# Fitting a nanobody to a helical surface on a DUF982 protein

How does a protein grip a surface that is partly oily and partly charged? That was the problem posed by this site on a DUF982 domain-containing protein from an unclassified Mesorhizobium. Its helices and loops presented hydrophobic side chains, which favor burial, beside polar ones, which give up their water only at a price.

Here is the target, possibly one domain of the full protein: MRAAPADRPSEVGHVQEAAEQLVKWPKRGPGWHKAMILCLSALEGDPIDPQVIRQAFEAAAKEAGMLLTSDPRNASRD

And here is the starting nanobody: QVQLQESGGGLVQPGGSLRLSCAASGFLVGDNQMSWVRQAPGEGREWVSSIEPESGRAYYADSVKGRFTIARDNVKNTLYLLMDSLKSDDTAVYYCARVEIPSWDSFKIYWGQGTQVTVSS

Folding the sequences together gives this model.
Amino acid sequence: MRAAPADRPSEVGHVQEAAEQLVKWPKRGPGWHKAMILCLSALEGDPIDPQVIRQAFEAAAKEAGMLLTSDPRNASRD
Amino acid sequence: QVQLQESGGGLVQPGGSLRLSCAASGFLVGDNQMSWVRQAPGEGREWVSSIEPESGRAYYADSVKGRFTIARDNVKNTLYLLMDSLKSDDTAVYYCARVEIPSWDSFKIYWGQGTQVTVSS
């Protein structure tokens, strides 16, 4: 049953919130780019599995160090 | 007005090469985050590659790493995707995308019309 907003927010609302969080993050590596493109594609109506978006968002968060560390701008990537 | 126009697609054999171009107007490619995205028939859009505005650092999806190269020419205001060792799985419409670096509660993405790449014998 997909009825009340209070019970289950719309898929668009979840994707938009994820995109808004991504744009706030200081690091924008490969995981960030993948997650952002998935979110923006979904907002334009592409049928993307929400779990794929969630997994990409989590990978981008780990890449950006959102748990503990926003290291210097040129952390070892080589 | 912001416009993006892709070109350079075509029919190639497996193992072949193509260079895609994206002519931009209304903004400078060097000042913006630019990406290539592709869409195969019956599938959603798949991120291919991006280049950062400040560093010029390039990133690639695992499926194309080592075979594709993103580049830009700030004088011609053009983004490129150099594709080598093409495979049938690379068959798709390729889009150039501008991702505007955002304020905290908004973001924008602009797409071109796409250029078809077909890899078949």

Every effect on binding described here was computed from predicted structures, and neither effects nor structures were measured. Numbering runs sequentially along each chain, without an antibody scheme. In each round, a script made an edit to the best design so far, which we will call the template.

At the outset, the binder met the target with its framework as well as its variable loops, CDR1, CDR2 and CDR3.

## Round 1: Y59I

We began in CDR2, where Tyr59 rested against the target's Gly29, Pro30 and His33. With isoleucine in its place, the design ranked about level with the template. Ile59 touched the same residues, suggesting that a sizeable hydrophobic side chain could stand in for the ring and its hydroxyl. A tie did not change the template, so Tyr59 stayed.

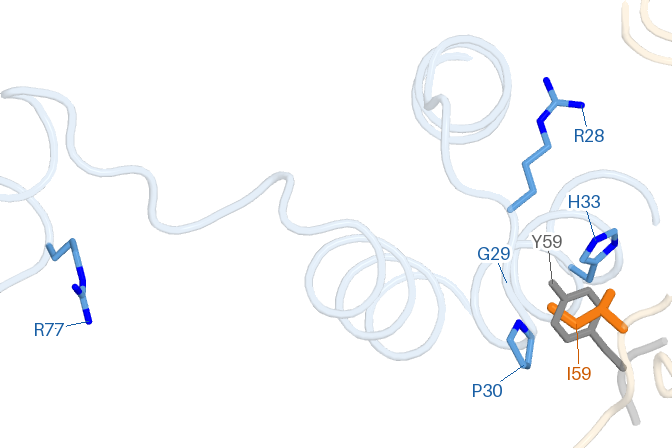
Y59I, with the old side chain in gray, the new one in orange, and target residues including Gly29, Pro30 and His33 in blue. In every panel, a dashed line is a polar contact in that particular model; the discussion ignores those that don't recur across predictions.

## Round 2: F107Y

In CDR3, Phe107 lay across the target's Ala19, Glu20, Val23, Leu40 and Leu43, and this edit added a hydroxyl to its ring. The ranking hardly moved. Tyr107 kept only the contacts with Leu40 and Leu43, so the rest of phenylalanine's reach may have been worth little.

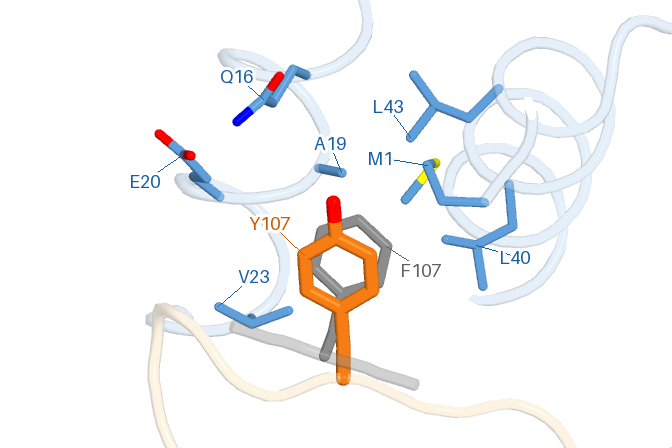
F107Y among target residues including Ala19, Glu20, Val23, Leu40 and Leu43.

## Round 3: Y59D

Back in CDR2, aspartate replaced the tyrosine that covered the target's Gly29, Pro30 and His33. This design ranked lower, and it could not be placed on the target with confidence. We therefore had no new contacts to inspect, but a short, charged side chain was probably a poor partner for the glycine and proline.

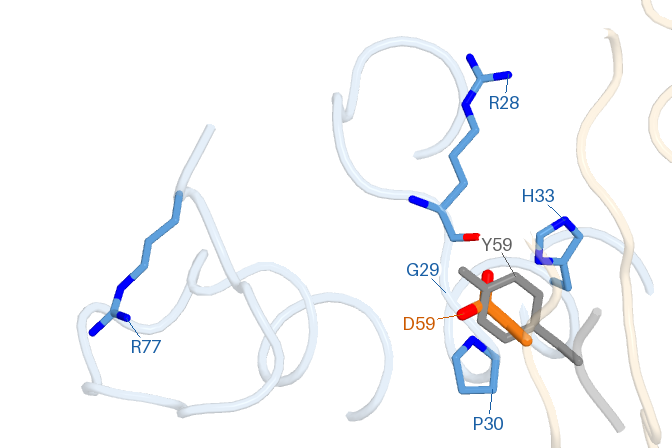
Y59D beside target residues including Arg28, Gly29, Pro30 and His33.

## Round 4: K108R

Lys108 in CDR3 had no consistent contact with the target. Exchanging it for arginine left the rank essentially unchanged. Arg108 just grazed the target's Leu40, and trading one positive side chain for another at the rim apparently mattered little.

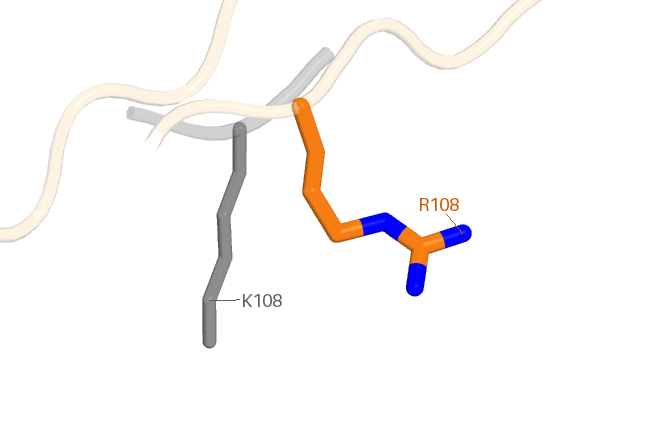
K108R, with no target residue near enough to be drawn.

## Round 5: F107S

What would happen without the ring of the binder's Phe107? Serine replaced the side chain that spanned the target's Ala19, Glu20, Val23, Leu40 and Leu43. The design ranked alongside the template, even though Ser107 did no more than brush Leu40. Notice the implication: a residue could touch a broad area and still seem to add little to predicted binding.

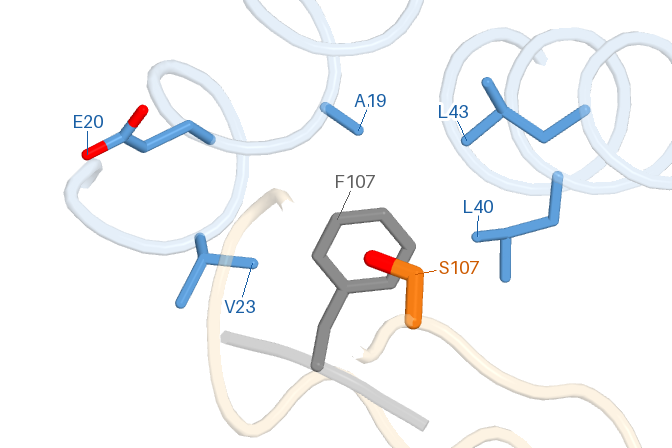
F107S with the target's Ala19, Glu20, Val23, Leu40 and Leu43.

## Round 6: S50G

Ser50 in CDR2 sat against the target's His33 and formed a hydrogen bond with it. Glycine removed that side chain, and the design ranked lower, with no reliable arrangement of the complex. Loss of the hydrogen bond was the simplest explanation, although a more flexible backbone could also have contributed.

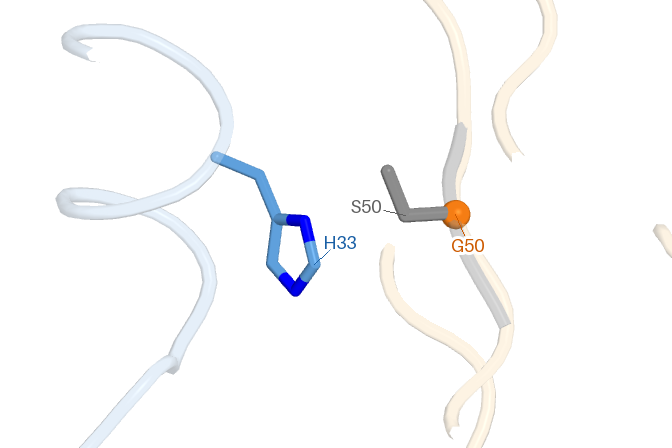
S50G near the target's His33, with the variant superimposed on the earlier design's pose.

## Round 7: S35G

The same substitution came next at Ser35 in CDR1, a residue with no lasting target contact. It too ranked lower and left the binder's placement uncertain. Direct contacts did not explain this. Perhaps the serine supported neighboring binder residues, or glycine loosened the strand beneath them.

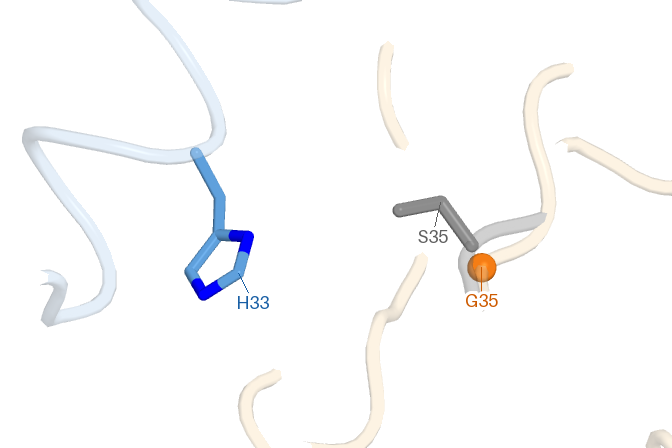
S35G and the target's His33, with the variant overlaid on the earlier design's pose.

## Round 8: Y59T

Threonine now took the place of the binder's Tyr59, which lay over the target's Gly29, Pro30 and His33. The result ranked lower than the template, and no trustworthy pose emerged. Compare it with isoleucine, which branches at the same carbon but is larger and has no hydroxyl. Tyrosine and isoleucine had served where aspartate and threonine had not, so the position seemed to need enough nonpolar surface.

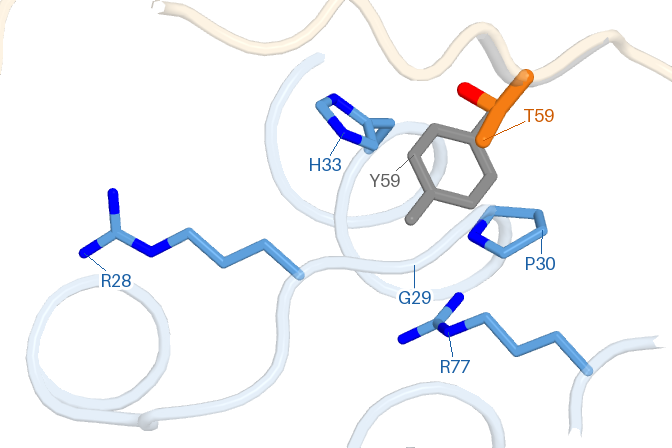
Y59T laid onto the earlier design's pose, near target residues including Gly29, Pro30 and His33.

## Round 9: E52D

Glu52 in CDR2 made glancing contact with the target's Arg28 and His33. Shortening it to aspartate made no appreciable difference in rank. Asp52 kept the charge but had no regular partner on the target, which suggested that those light touches were dispensable. Our template was still the starting design.

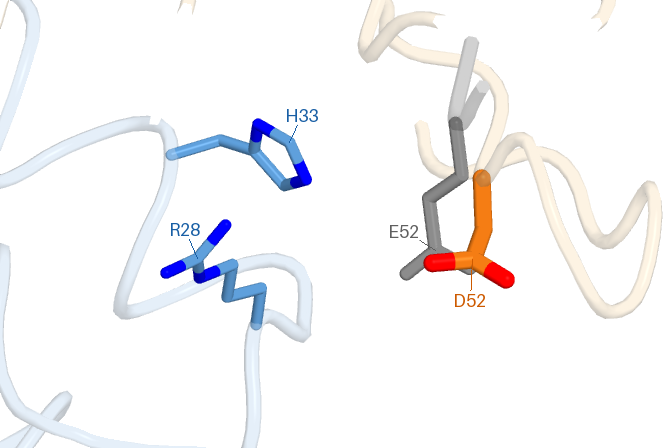
E52D with the target's Arg28 and His33.

## Round 10: F107P

This edit put proline into CDR3, where Phe107 met the target's Ala19, Glu20, Val23, Leu40 and Leu43. The design ranked far higher and became the new template.

Pro107 nestled against the target's Ala19, Val23, Met36 and Leu40, an entirely nonpolar group. Elsewhere, the binder's Ser106 gained a hydrogen bond to the target's Glu20, and framework Arg45 came against the target's Asp46. The binder's Gln33, meanwhile, lost touch with the target's His33.

Why proline? Its side chain closes back onto the backbone and restricts rotation. Since phenylalanine, tyrosine and serine had ranked alike, size alone was an unlikely answer. More plausibly, proline shaped the loop so that its compact ring fitted the patch while Ser106 reached a polar partner.

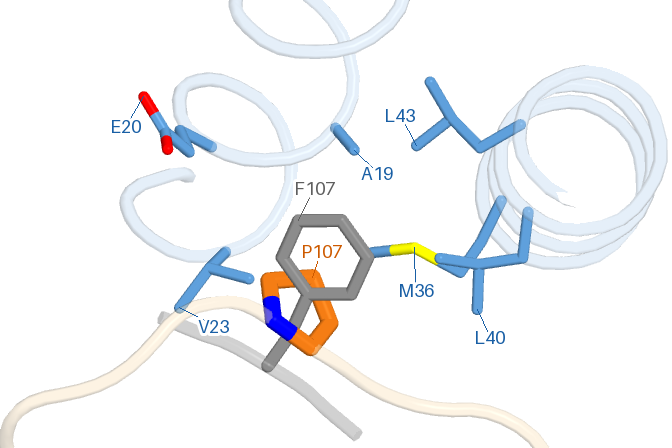
F107P with the target's Ala19, Glu20, Val23, Met36, Leu40 and Leu43.

## Round 11: W104P

With Pro107 carried forward, another proline entered CDR3 in place of Trp104, which had no persistent target contact. The rank held roughly steady. Pro104 found no steady partner either, so the benefit of proline appeared to depend on where it sat.

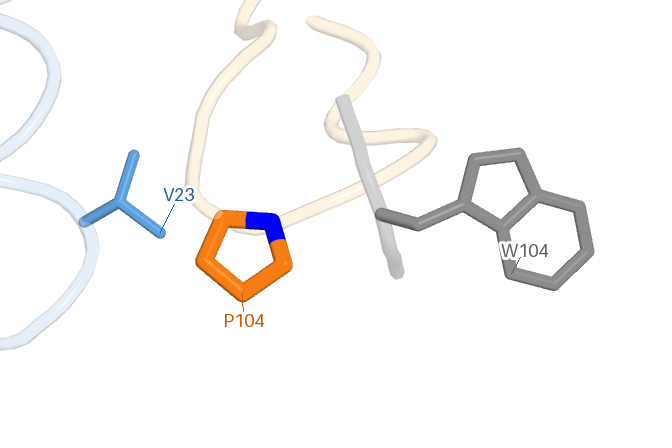
W104P near the target's Val23, with the old binder superimposed on the new pose.

## Round 12: D105P

One step along the loop, Asp105 also lacked a stable target contact, and it too was changed to proline. This variant ranked about even with the template. Pro105 only skimmed the target's Glu20, and neither stiffening this spot nor removing its charge seemed to offer a net gain.

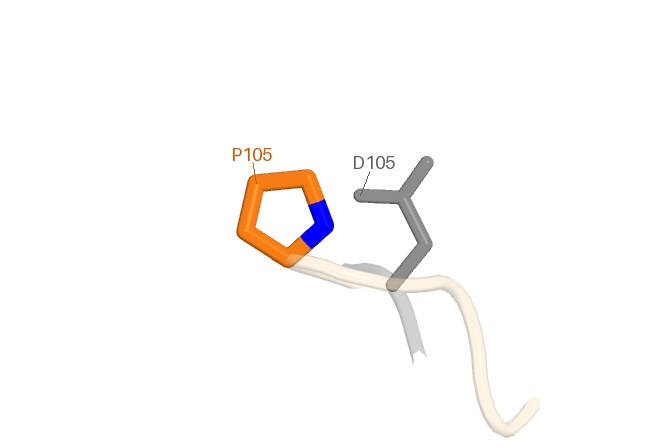
D105P, with no target residue within drawing distance.

## Round 13: P107L

Next, leucine replaced the binder's Pro107, which was seated on the target's Ala19, Val23, Met36 and Leu40. The design ranked far lower, and proline stayed. Leu107 still reached Ala19, Val23 and Leu40, but missed Met36. Gone too were the hydrogen bond from the binder's Ser106 to the target's Glu20 and the contact between the binder's Arg45 and the target's Asp46. The contacts that had arrived with proline left with it, supporting the idea that loop shape mattered beyond hydrophobicity.

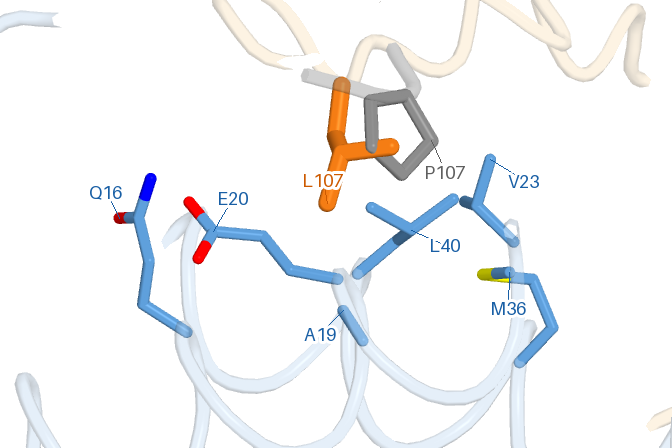
P107L with the target's Gln16, Ala19, Glu20, Val23, Met36 and Leu40.

## Round 14: Q33I

In CDR1, Gln33 by now leaned only on the target's Trp32. When it became isoleucine, the design ranked higher and took over as the template. Ile33 kept Trp32 and restored contact with the target's His33. A branched hydrocarbon probably suited those aromatic rings better than a flexible amide, which is costly to withdraw from water.

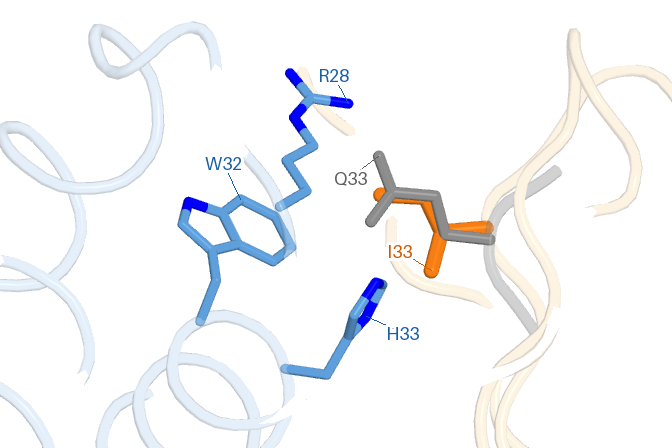
Q33I with the target's Arg28, Trp32 and His33.

## Round 15: P107I

On the template carrying both F107P and Q33I, isoleucine replaced the proline that touched the target's Ala19, Val23, Met36 and Leu40. It ranked lower. Ile107 held on to all but Ala19, while the binder's Ser106 lost the hydrogen bonds it made in this template to the target's Gln16 and Glu20. Reaching Met36 was apparently not enough, and proline again looked important for positioning its neighbor.

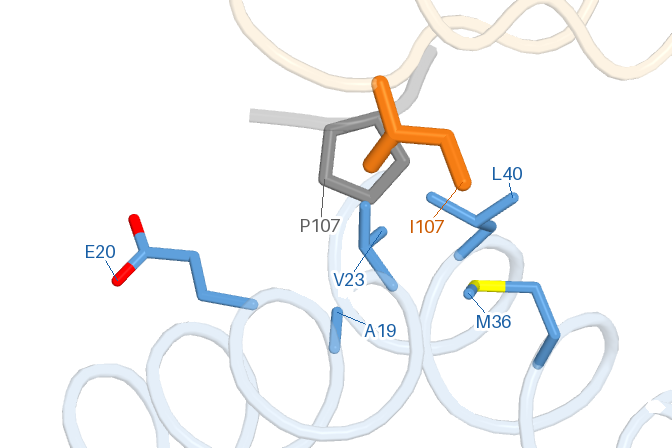
P107I with the target's Ala19, Glu20, Val23, Met36 and Leu40.

## Round 16: N32D

The binder's Asn32, in CDR1, made no sustained contact with the target. Aspartate gave it a negative charge in nearly the same shape, and the ranking was much as before. Asp32 also stayed out of the interface, presumably leaving that charge in water.

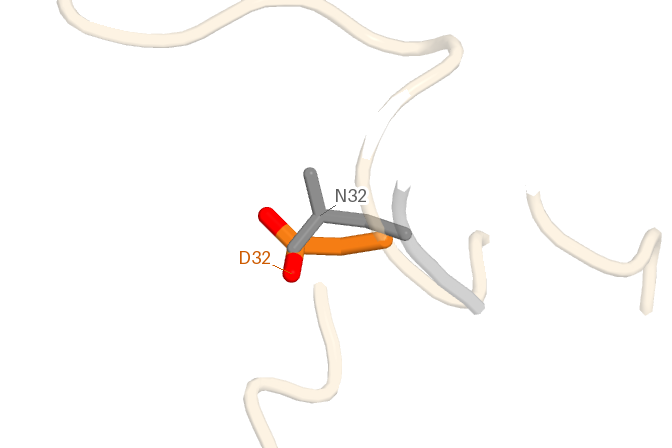
N32D, with no target residue close enough to appear.

## Round 17: S103N

In CDR3, asparagine replaced Ser103, another residue without a regular partner on the target. The variant ranked neither clearly higher nor lower. Asn103 picked up no lasting contact, so this was probably a neutral exchange of polar groups.

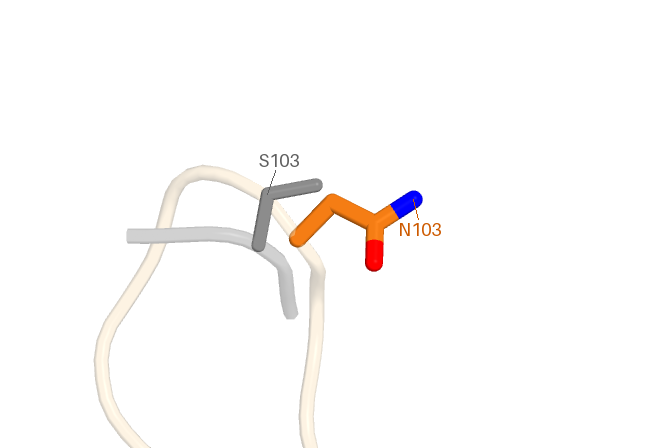
S103N, with no target residue near enough to show.

## Round 18: I33W

The binder's Ile33 lay against the target's Trp32 and His33, and this edit offered those rings a tryptophan. The design ranked lower, so isoleucine was retained.

Trp33 touched the target's Gly29, Pro30 and His33, but no longer Trp32. The binder's Val99 and Ile109 gained contacts with the target's Met36 and Ile37, respectively, yet framework Trp47 lost its hold on the target's Pro30, His33 and Ile37. The bulky newcomer seemed to have shifted the interface at Trp47's expense.

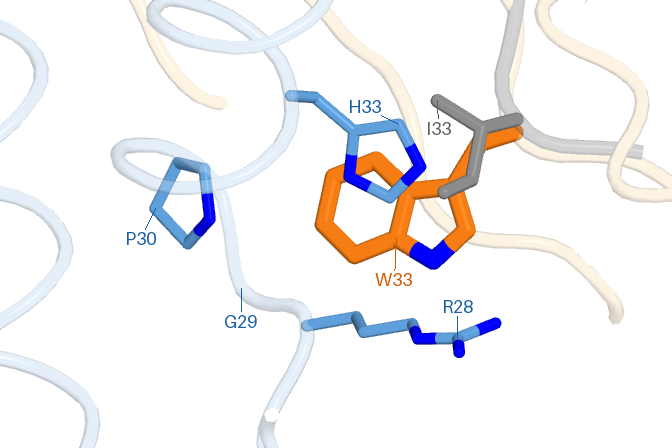
I33W near the target's Arg28, Gly29, Pro30 and His33, with the old binder overlaid on the new pose.

## Round 19: E54R

Glu54 in CDR2 had no dependable target contact, and arginine reversed its charge. The two designs ranked about equally. Arg54 did not engage the target either, suggesting that charge at this position had little bearing on predicted binding.

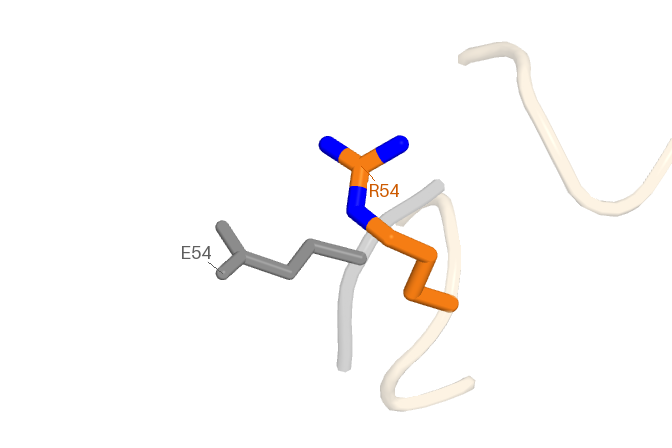
E54R, with no target residue close enough to be drawn.

## What this target wants from a binder

The best design overall carried F107P and Q33I. It ranked far higher than the start, although its interface was predicted with only moderate confidence.

Here is its sequence: QVQLQESGGGLVQPGGSLRLSCAASGFLVGDNIMSWVRQAPGEGREWVSSIEPESGRAYYADSVKGRFTIARDNVKNTLYLLMDSLKSDDTAVYYCARVEIPSWDSPKIYWGQGTQVTVSS

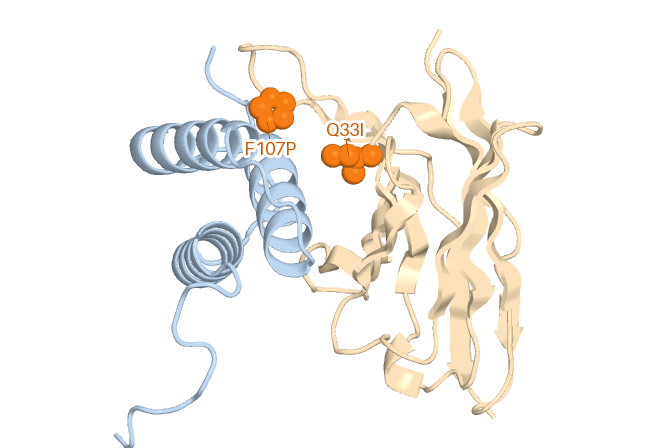
The whole final complex, with the target in pale blue, the binder in pale orange, and the side chains changed by Q33I and F107P as orange spheres.

So what should we take away? The predictions most strongly favored proline at binder position 107, against the target's Ala19, Val23, Met36 and Leu40, with neighboring Ser106 hydrogen bonding to the target's Gln16 and Glu20. Around the target's His33, they favored a medium-sized hydrophobic residue at binder position 33, serine's hydroxyl at 50, and ample nonpolar surface, from tyrosine or isoleucine, at 59.

Other binder residues completed the modelled interface, though no edit tested them. In the framework, Trp47 covered the target's Pro30, His33, Lys34 and Ile37, Val37 also met Ile37, and Arg45 and Trp111 formed hydrogen bonds with the target's Asp46 and Glu44, respectively. In CDR3, Ile101 rested on the target's Val23 and Trp32, and Ile109 on its Leu40.

The predictions argued against glycine at binder positions 35 and 50, short polar or charged side chains at 59, tryptophan's bulk at 33, and trading Pro107 for leucine or isoleucine. Edits at the fringe mostly changed little. What they favored was hydrophobic side chains sized to their patches, on a backbone that let nearby polar groups find their partners.